# Helical contacts between a minibinder and a PadR-like regulator

The surface considered here belongs to a PadR-like family transcriptional regulator from *Methanobacterium*. It is largely helical, with hydrophobic side chains interspersed with basic residues and stretches of loop. A 63-residue minibinder covers it with two helices.

Target sequence: MEEKGSNPLEDSKSTNHDPNKLENELDCNSELSKLKKYDIKLLKSMKGFGKTLILWIISKERIHGYEIMSKINKVNPAEQEQLQGKPGKIYPILHDLEKAGLIEGTWESHGKRKVKYYEITEEGVQTLERIKKVFKCHRTALLEEFWRDIFDKND

Starting binder sequence: GEEEEDDEESDKFWYEIMKRILYNLEKRLAELIKQGKANSEEAKELIQNIALLKFIMMQALAQ

Co-folded model of the target and the binder:
């Protein structure tokens, strides 16, 4: 028996096509109207992408800041050391997410030291869900636009 | 206000992180194609995610 399979793929199989699939812009406008002010900030900038990525990492497990930096550094291979994730890039985001109420930090003892762990809050979970629905809503249109760009360029 | 345009260096860093994620996805897709697995479910998911990530990067830069 296979694993749970194919979460987003089932929707894409039925979308090769029509403007009334899950519904056109009205359905997307409904999801857009549900966004809060902070959600819009997450969607509109490179820094917002960074915040969203870090929030997603924390949604998967209770984690401390050094582990978050480690996961980000695995994305950036060692040959580009000047692009390493550093505390100065990561901790201001953690502070902002905590101030916004999307994550909560708690101190724990690890041997002789205290380490601050982060976990996602209920509002943080809802924030990610709203953002995911917006991305899912636009995915079919984005794929069509992507393919049109590629084929129409013909270079 | 000021919170929205505070750190150009931070924006450059996250743009580079996004570019690296994209590179890794495209590299994995190329490996699958070379293995004759271009029609696999993993390859189909990568194509969708690559297209979405490219669109997000374009939207974030246009702002």
């Amino acid at each position: 028996m296979e694993e749970k399979g194919s979460n987003p793929l089932e929707d894409s199989k039925s979308t090769n096509h029509d403007p009334n699939k899950l519904e056109n812009e009205l359905d997307c406008n409904s999801e857009l109207s549900k966004l809060k002010k902070y959600d819009i900030k997450l969607l509109k900038s490179m820094k917002g992408f960074g915040k969203t990525l870090i929030l997603w990492i924390i949604s998967k497990e209770r984690i401390h800041g050094y582990e978050i930096m480690s996961k980000i550094n695995k994305v950036n291979p060692a040959e580009q050391e000047q692009l390493q994730g550093k505390p100065g890039k990561i901790y201001p985001i953690l502070h902002d997410l905590e101030k916004a109420g999307l994550i909560e930090g708690t101190w724990e003892s690890h041997g002789k030291r205290k380490v601050k762990y982060y976990e996602i809050t209920e509002e943080g979970v809802q924030t990610l869900e709203r953002i995911k629905k917006v991305f899912k809503c636009h995915r079919t249109a984005l794929l069509e636009e992507f393919w049109r760009d590629i084929f129409d360029k013909n270079d | 206000g000021e919170e929205e345009e505070d750190d150009e260096e931070s924006d450059k860093f996250w743009y580079e992180i996004m570019k690296r994620i994209l590179y890794n996805l495209e590299k994995r897709l190329a490996e699958l194609i070379k293995q004759g697995k271009a029609n696999s479910e993993e390859a189909k998911e990568l194509i969708q995610n690559i297209a979405l990530l490219k669109f997000i990067m374009m939207q974030a830069l246009a702002q």

In the starting design, binder helix 1 lies across target Met46, Phe49 and Ile72 and reaches the segment from Asn76 to Lys89. Helix 2 meets target Phe135, Leu142 and Trp147, then ends beside Met46. All structures and binding effects described here are computed predictions, not measurements. Each variant is compared with its parent, the best design up to that point.

## The aromatic face of helix 1

The first variant combines D6E, F13L and Y15W, and its predicted effect is negative. In the parent, binder Phe13 rests against target Leu83, Gln84 and Lys89, binder Tyr15 touches target Met46, and position 6 has no steady partner. The variant cannot be placed reliably, so disturbed aromatic packing is only a possible cause.

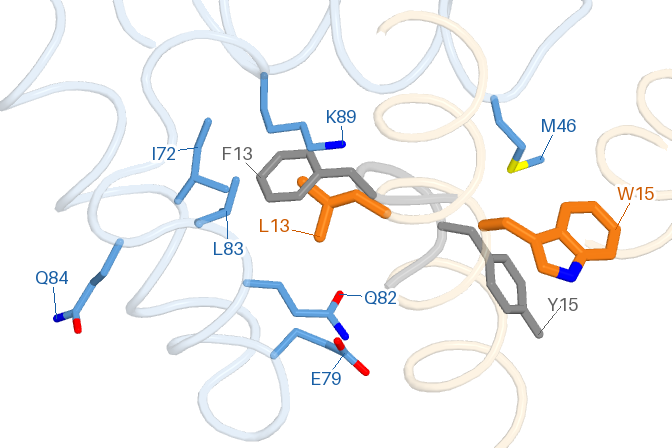
F13L and Y15W near target Met46, Leu83, Gln84 and Lys89, with old side chains gray, new ones orange and target residues blue. Throughout, dashed lines are the polar contacts of just the one model drawn; the text goes by what most predictions agree on, which may be fewer bonds.

D11L, F13L and A60L together also have a negative predicted effect. Leucine cannot reproduce the side-chain hydrogen bond from binder Asp11 to the backbone of target Lys47, and at position 60 it adds bulk beside target Ser45 and Met46. The binding geometry is again uncertain, and F13L, though shared with the previous variant, is not isolated.

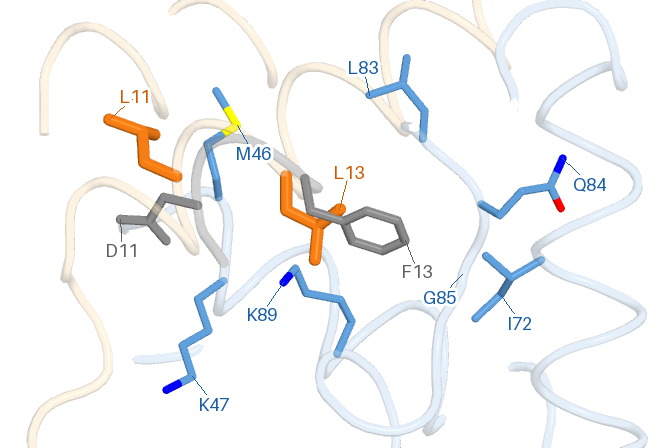
F13L and D11L, laid onto the parent's pose, near target Met46, Lys47, Leu83 and Lys89.

For F13Y with I17Y, the predicted effect is positive. Binder Tyr13 keeps the contacts of phenylalanine and adds a hydrogen bond to the backbone of target Gly85. Binder Tyr17 reaches target Phe49 and Leu53 and hydrogen bonds with Ile72 and Asn76, which isoleucine merely touches. Nearby, binder Arg20 gains a bond to the target Asn76 backbone. Tyrosine plausibly suits this mixture of hydrophobic side chains and accessible backbone, although the two contributions cannot be separated. Both mutations are carried forward.

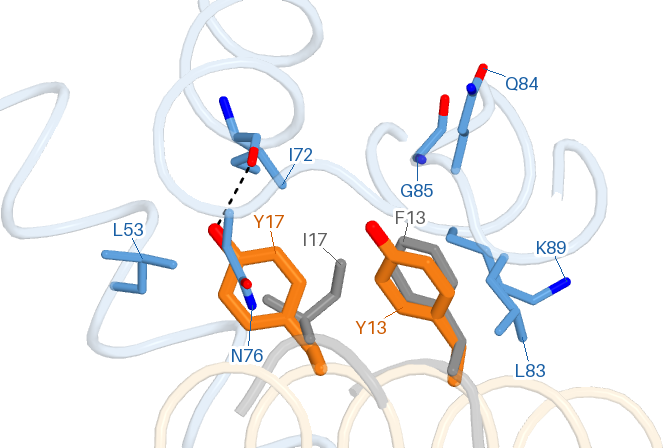
F13Y and I17Y among target Leu53, Ile72, Asn76, Leu83 and Gly85.

## Contacts across both helices

S10W, R20M and Q59L give a strongly negative predicted effect. In the parent, binder Ser10 sits against target Lys47, Arg20 bonds to target Asn76, and Gln59 grazes target Leu43 and Lys44. Crowding at position 10 or loss of the polar group at 20 could be responsible, but there is no dependable structure to distinguish them.

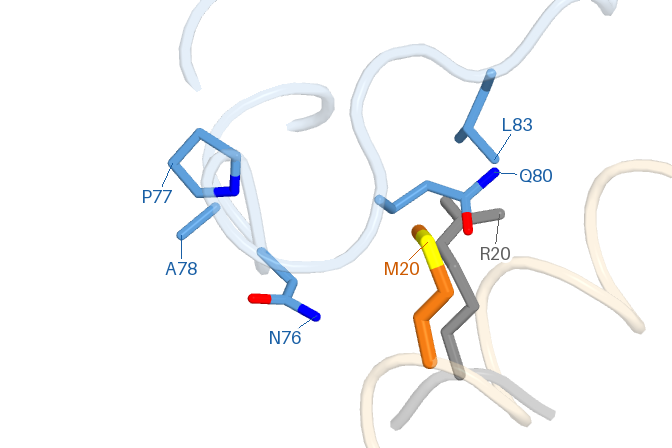
R20M beside target Asn76, Pro77 and Ala78.

The prediction for Y13K, E45V and Q59M is likewise strongly negative. Binder positions 45 and 59 make only glancing contact in the parent, whereas Tyr13 lies against target Leu83, Gly85 and Lys89. Exchanging its ring for a positive charge near Lys89 is a likely liability, though the variant's placement is unresolved.

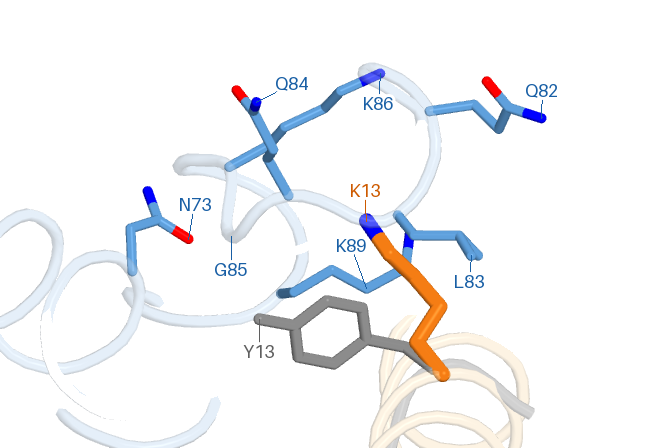
Y13K, superimposed on the parent's pose, near target Leu83, Gly85 and Lys89.

Pairing M18R with I56L has a large negative predicted effect. Binder Met18 normally contacts target Met46 and Phe49, and binder Ile56 contacts target Phe135. No reliable complex emerges, but burying a charge at position 18 would be expected to cost more than exchanging aliphatic residues at 56.

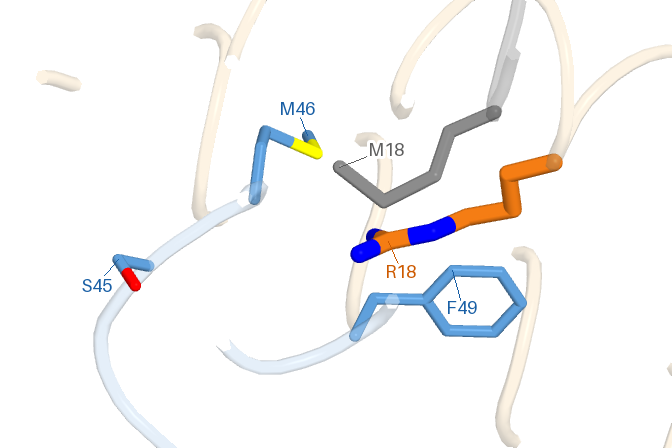
M18R next to target Ser45, Met46 and Phe49.

With D7Y, L52I and F55G, the predicted effect is strongly negative. The mutations remove the charge that pairs with target Lys47, reshape the side chain against target Phe135, and delete the ring covering target His138 and Leu142. Glycine may also destabilize helix 2. With the variant's orientation uncertain, any of these could contribute.

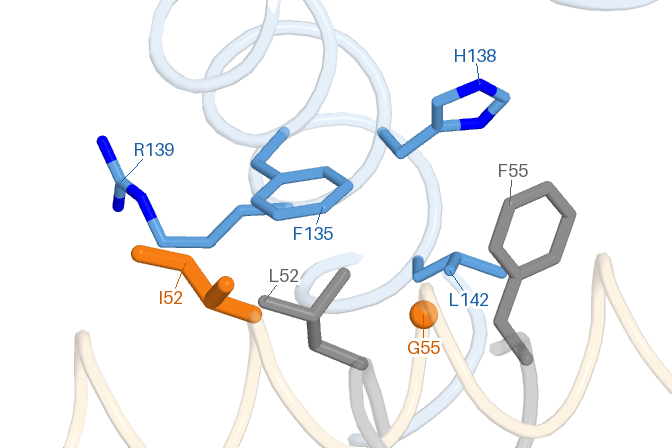
L52I and F55G opposite target Phe135, His138, Arg139 and Leu142.

Y13F with W14F also produces a strongly negative prediction. The parent's Trp14 nestles among target Met46, Gly50, Ile54, Ile72, Ile90 and Ile93, a hydrophobic pocket that phenylalanine would probably underfill. Binder Tyr13 loses its hydroxyl at the same time, however, and the new contacts cannot be assigned with confidence.

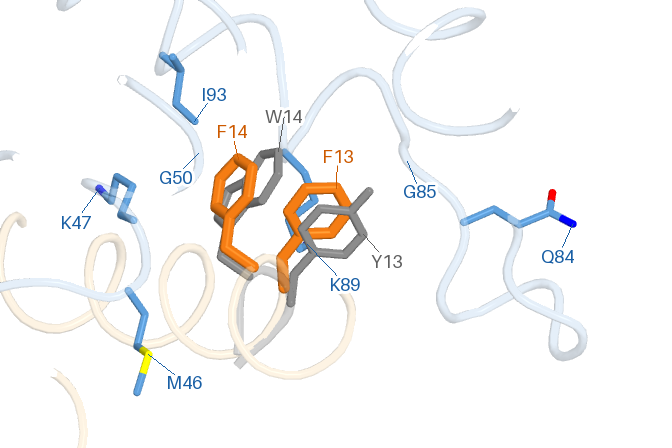
W14F and Y13F, overlaid on the parent's pose, near target Met46, Gly50, Gly85 and Ile93.

## Helix 2 along target Arg139 and Met46

Q48A alone has a positive predicted effect. Binder Gln48 hydrogen bonds to target Arg139; alanine gives up that bond but still touches Arg139 and Leu143. Elsewhere, binder Glu16 loses contact with target Leu83. The contacts do not explain the gain, which may reflect an easier fit or alanine's preference for helices. Ala48 becomes part of the parent.

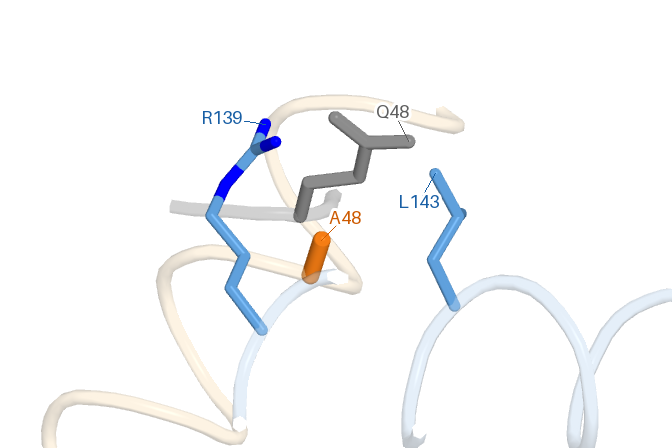
Q48A facing target Arg139 and Leu143.

The predicted effect of L61Y is negative. Both side chains lean on target Met46 from the end of helix 2, so the larger ring finds no additional partner, and the contacts offer no clear reason for the decline.

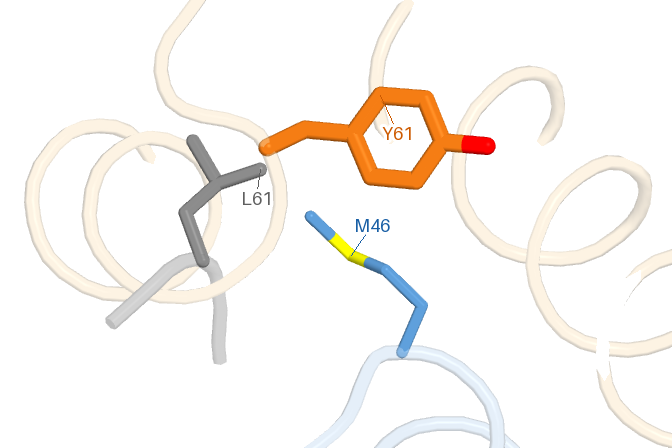
L61Y beside target Met46.

## The target's Asn76 loop and the helix bearing Trp147

R20K has a strongly negative predicted effect. Binder Arg20 touches target Asn76 and Ala78 and bonds to the Asn76 backbone, whereas lysine contacts only target Leu83. Binder Tyr17 also loses its hydrogen bond to Asn76, and the contacts of Tyr13 shift. Since the charge is conserved, hydrogen bonding to the loop appears to matter more than charge itself.

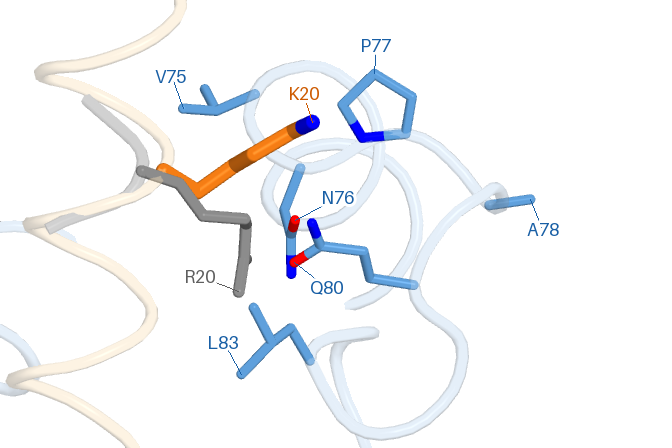
R20K near target Asn76, Ala78 and Leu83.

E4D with K44R is about neutral in prediction, and neither is retained. Binder position 4 has no persistent contact before or after, while arginine at 44 lies against target Trp147 as lysine does.

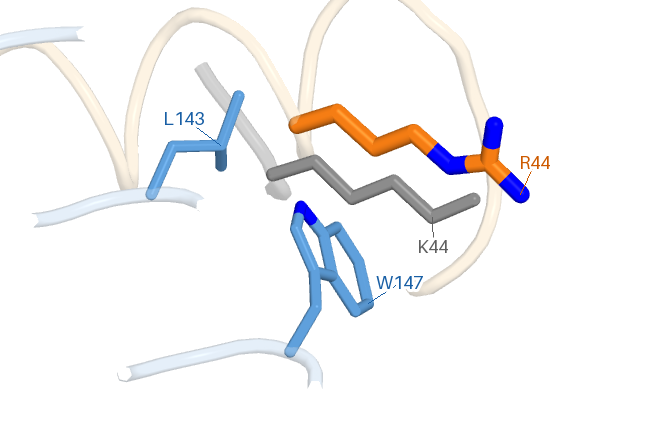
K44R near target Leu143 and Trp147.

R20N with I47V leaves predicted binding essentially unchanged. Binder Asn20 hydrogen bonds to target Asn76 and the Pro77 backbone, suggesting that a short amide can stand in for arginine. Binder Val47 keeps contact with target Phe146 but no longer reaches Trp147. A gain and a loss could be cancelling, and the parent stands.

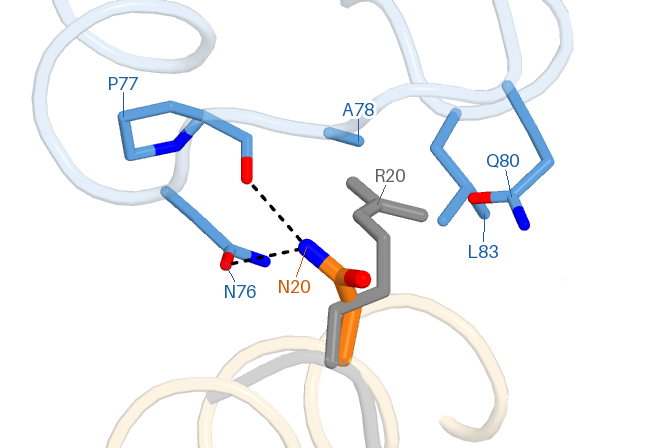
R20N against target Asn76, Pro77 and Leu83.

For D7V with R20L, the predicted effect is strongly negative. Binder Val7 loses the salt bridge to target Lys47, and Leu20 touches target Asn76 without bonding to it. Binder Tyr13 also parts from target Gly85. This fits a need for hydrogen bonding at position 20, although the missing salt bridge may contribute.

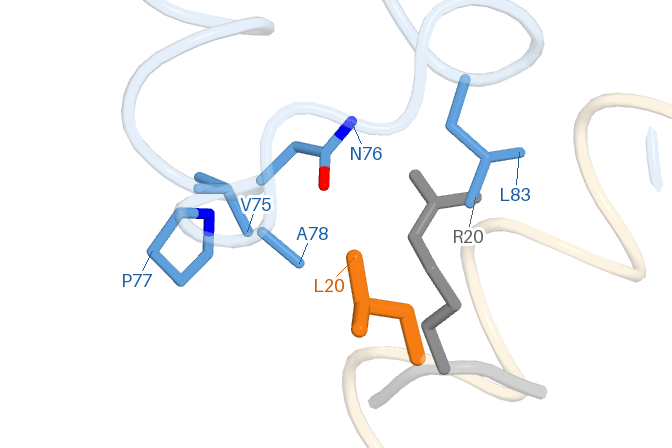
R20L alongside target Val75, Asn76 and Pro77.

E16Q, R20N and K44R have a roughly neutral predicted effect and are not adopted. Binder Asn20 again bonds to target Asn76 and Pro77, and binder Asn24 gains a bond to Asn76. The new Gln16 only brushes target Leu83, while Arg44 stays on target Trp147. Extra hydrogen bonds thus need not improve the prediction.

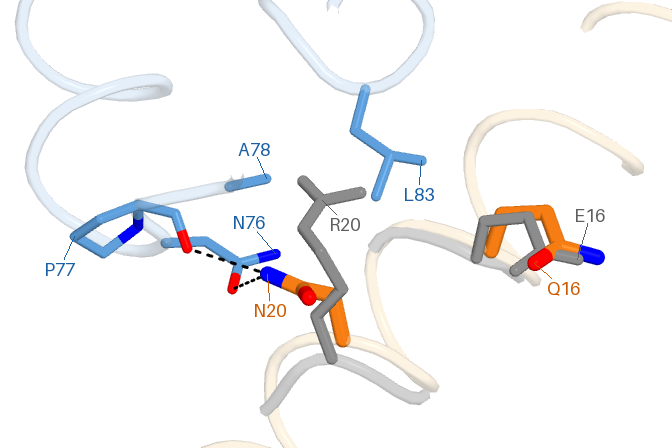
R20N and E16Q near target Asn76, Pro77 and Leu83.

F55I yields a negative predicted effect. In this parent, binder Phe55 rests on target His138, whereas isoleucine contacts target Leu142. On the other helix, binder Arg20 loses its bond to the target Asn76 backbone. A flat ring may seat helix 2 better than a branched side chain, with consequences across the interface.

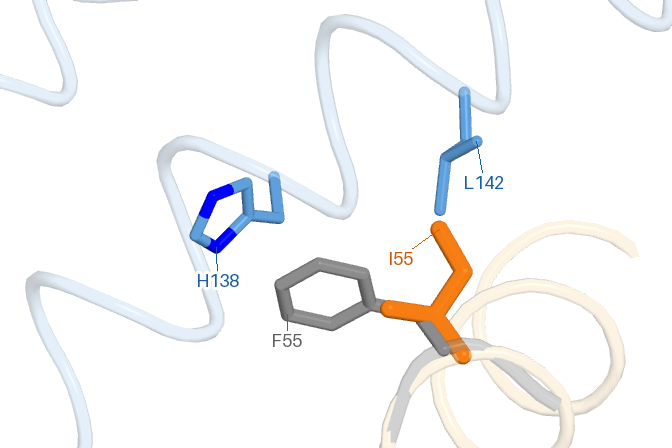
F55I beside target His138 and Leu142.

## Polar contacts and the binder's termini

The combination of D11N, R20N and Q59M has a positive predicted effect. Binder Asn11 preserves aspartate's contacts with target Met46 and the Lys47 backbone. Asn20 bonds to target Asn76 and Pro77, and Met59 settles against target Leu43, which glutamine scarcely reaches. The hydrogen bond of binder Tyr13 moves from target Gly85 to the Leu83 backbone.

Because the earlier R20N variants are neutral, the gain may come from hydrophobic contact at 59 or removal of charge at 11, but neither is isolated. All three mutations pass into the parent.

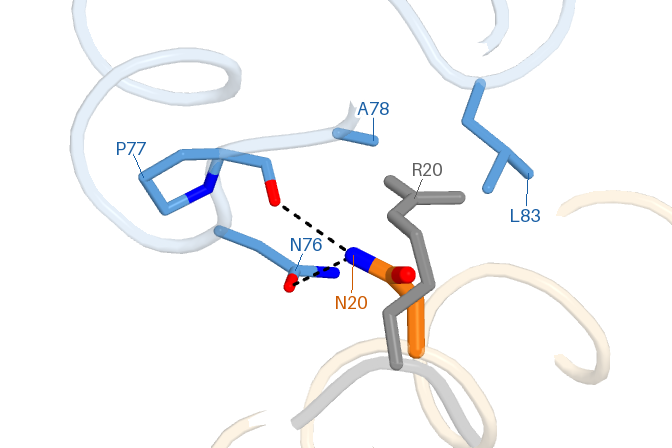
R20N with target Asn76, Pro77, Ala78 and Leu83.

E4D, E16Q and N49D together have a strongly negative predicted effect. Binder Asp49 forms a salt bridge with target Arg139 in place of asparagine's hydrogen bond, Gln16 touches target Leu83, and binder Asn24 loses its bond to target Pro77. These changes do not readily explain so large a decline. E4D and E16Q each occur in neutral variants, so suspicion falls on N49D, perhaps because the salt bridge does not repay the cost of desolvating a carboxylate.

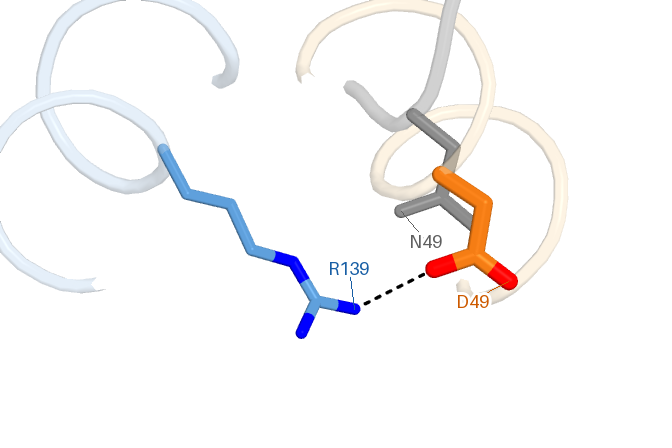
N49D facing target Arg139.

The predicted effect of G1S with E4D is about neutral. Neither binder position engages the target steadily before or after mutation, and the parent is kept.

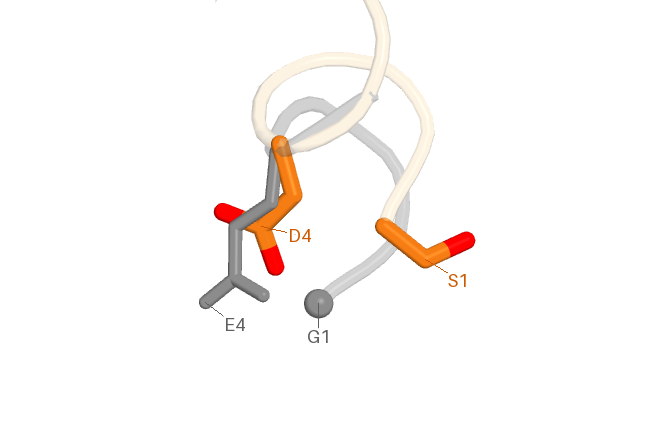
E4D and G1S, with no target residue close enough to be drawn.

## The interface as a whole

The best design overall carries D11N, F13Y, I17Y, R20N, Q48A and Q59M. Its predicted binding is far better than that of the starting design, and its interface is modelled with confidence.

Final binder sequence: GEEEEDDEESNKYWYEYMKNILYNLEKRLAELIKQGKANSEEAKELIANIALLKFIMMMALAQ

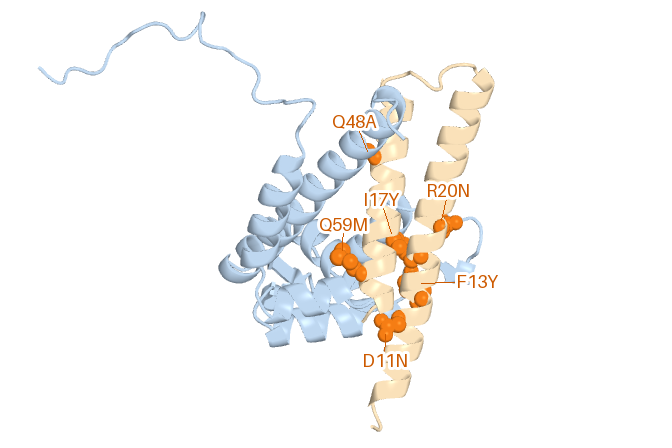
The final complex, with the target pale blue, the binder pale orange and side chains that differ from the start as orange spheres.

On binder helix 1, the predictions favor a large aromatic and hydrophobic center: Trp14 in the pocket around target Gly50, Met18 against target Met46 and Phe49, and tyrosines at 13 and 17 that combine packing with hydrogen bonds to the target backbone. Position 20 is best served by asparagine or arginine bonding to the target's Asn76 loop. Binder Asp7 and Asn11 supply polar contacts to target Lys47.

On helix 2, they favor a small alanine at 48 and, less certainly, a neutral amide at 49 beside target Arg139. Binder Phe55 covers target His138 and Leu142, while aliphatic residues at 52 and 56 meet target Phe135. Methionine at 59 and leucine at 61 complete the surface against target Leu43 and Met46.

The clearest substitutions to avoid, each unfavorable in prediction on its own, are lysine at 20, isoleucine at 55 and tyrosine at 61. Combined mutations argue more tentatively against smaller side chains at 13 or 14, charge at 13, 18 or 49, a purely hydrophobic residue at 20, and loss of the acid at 7.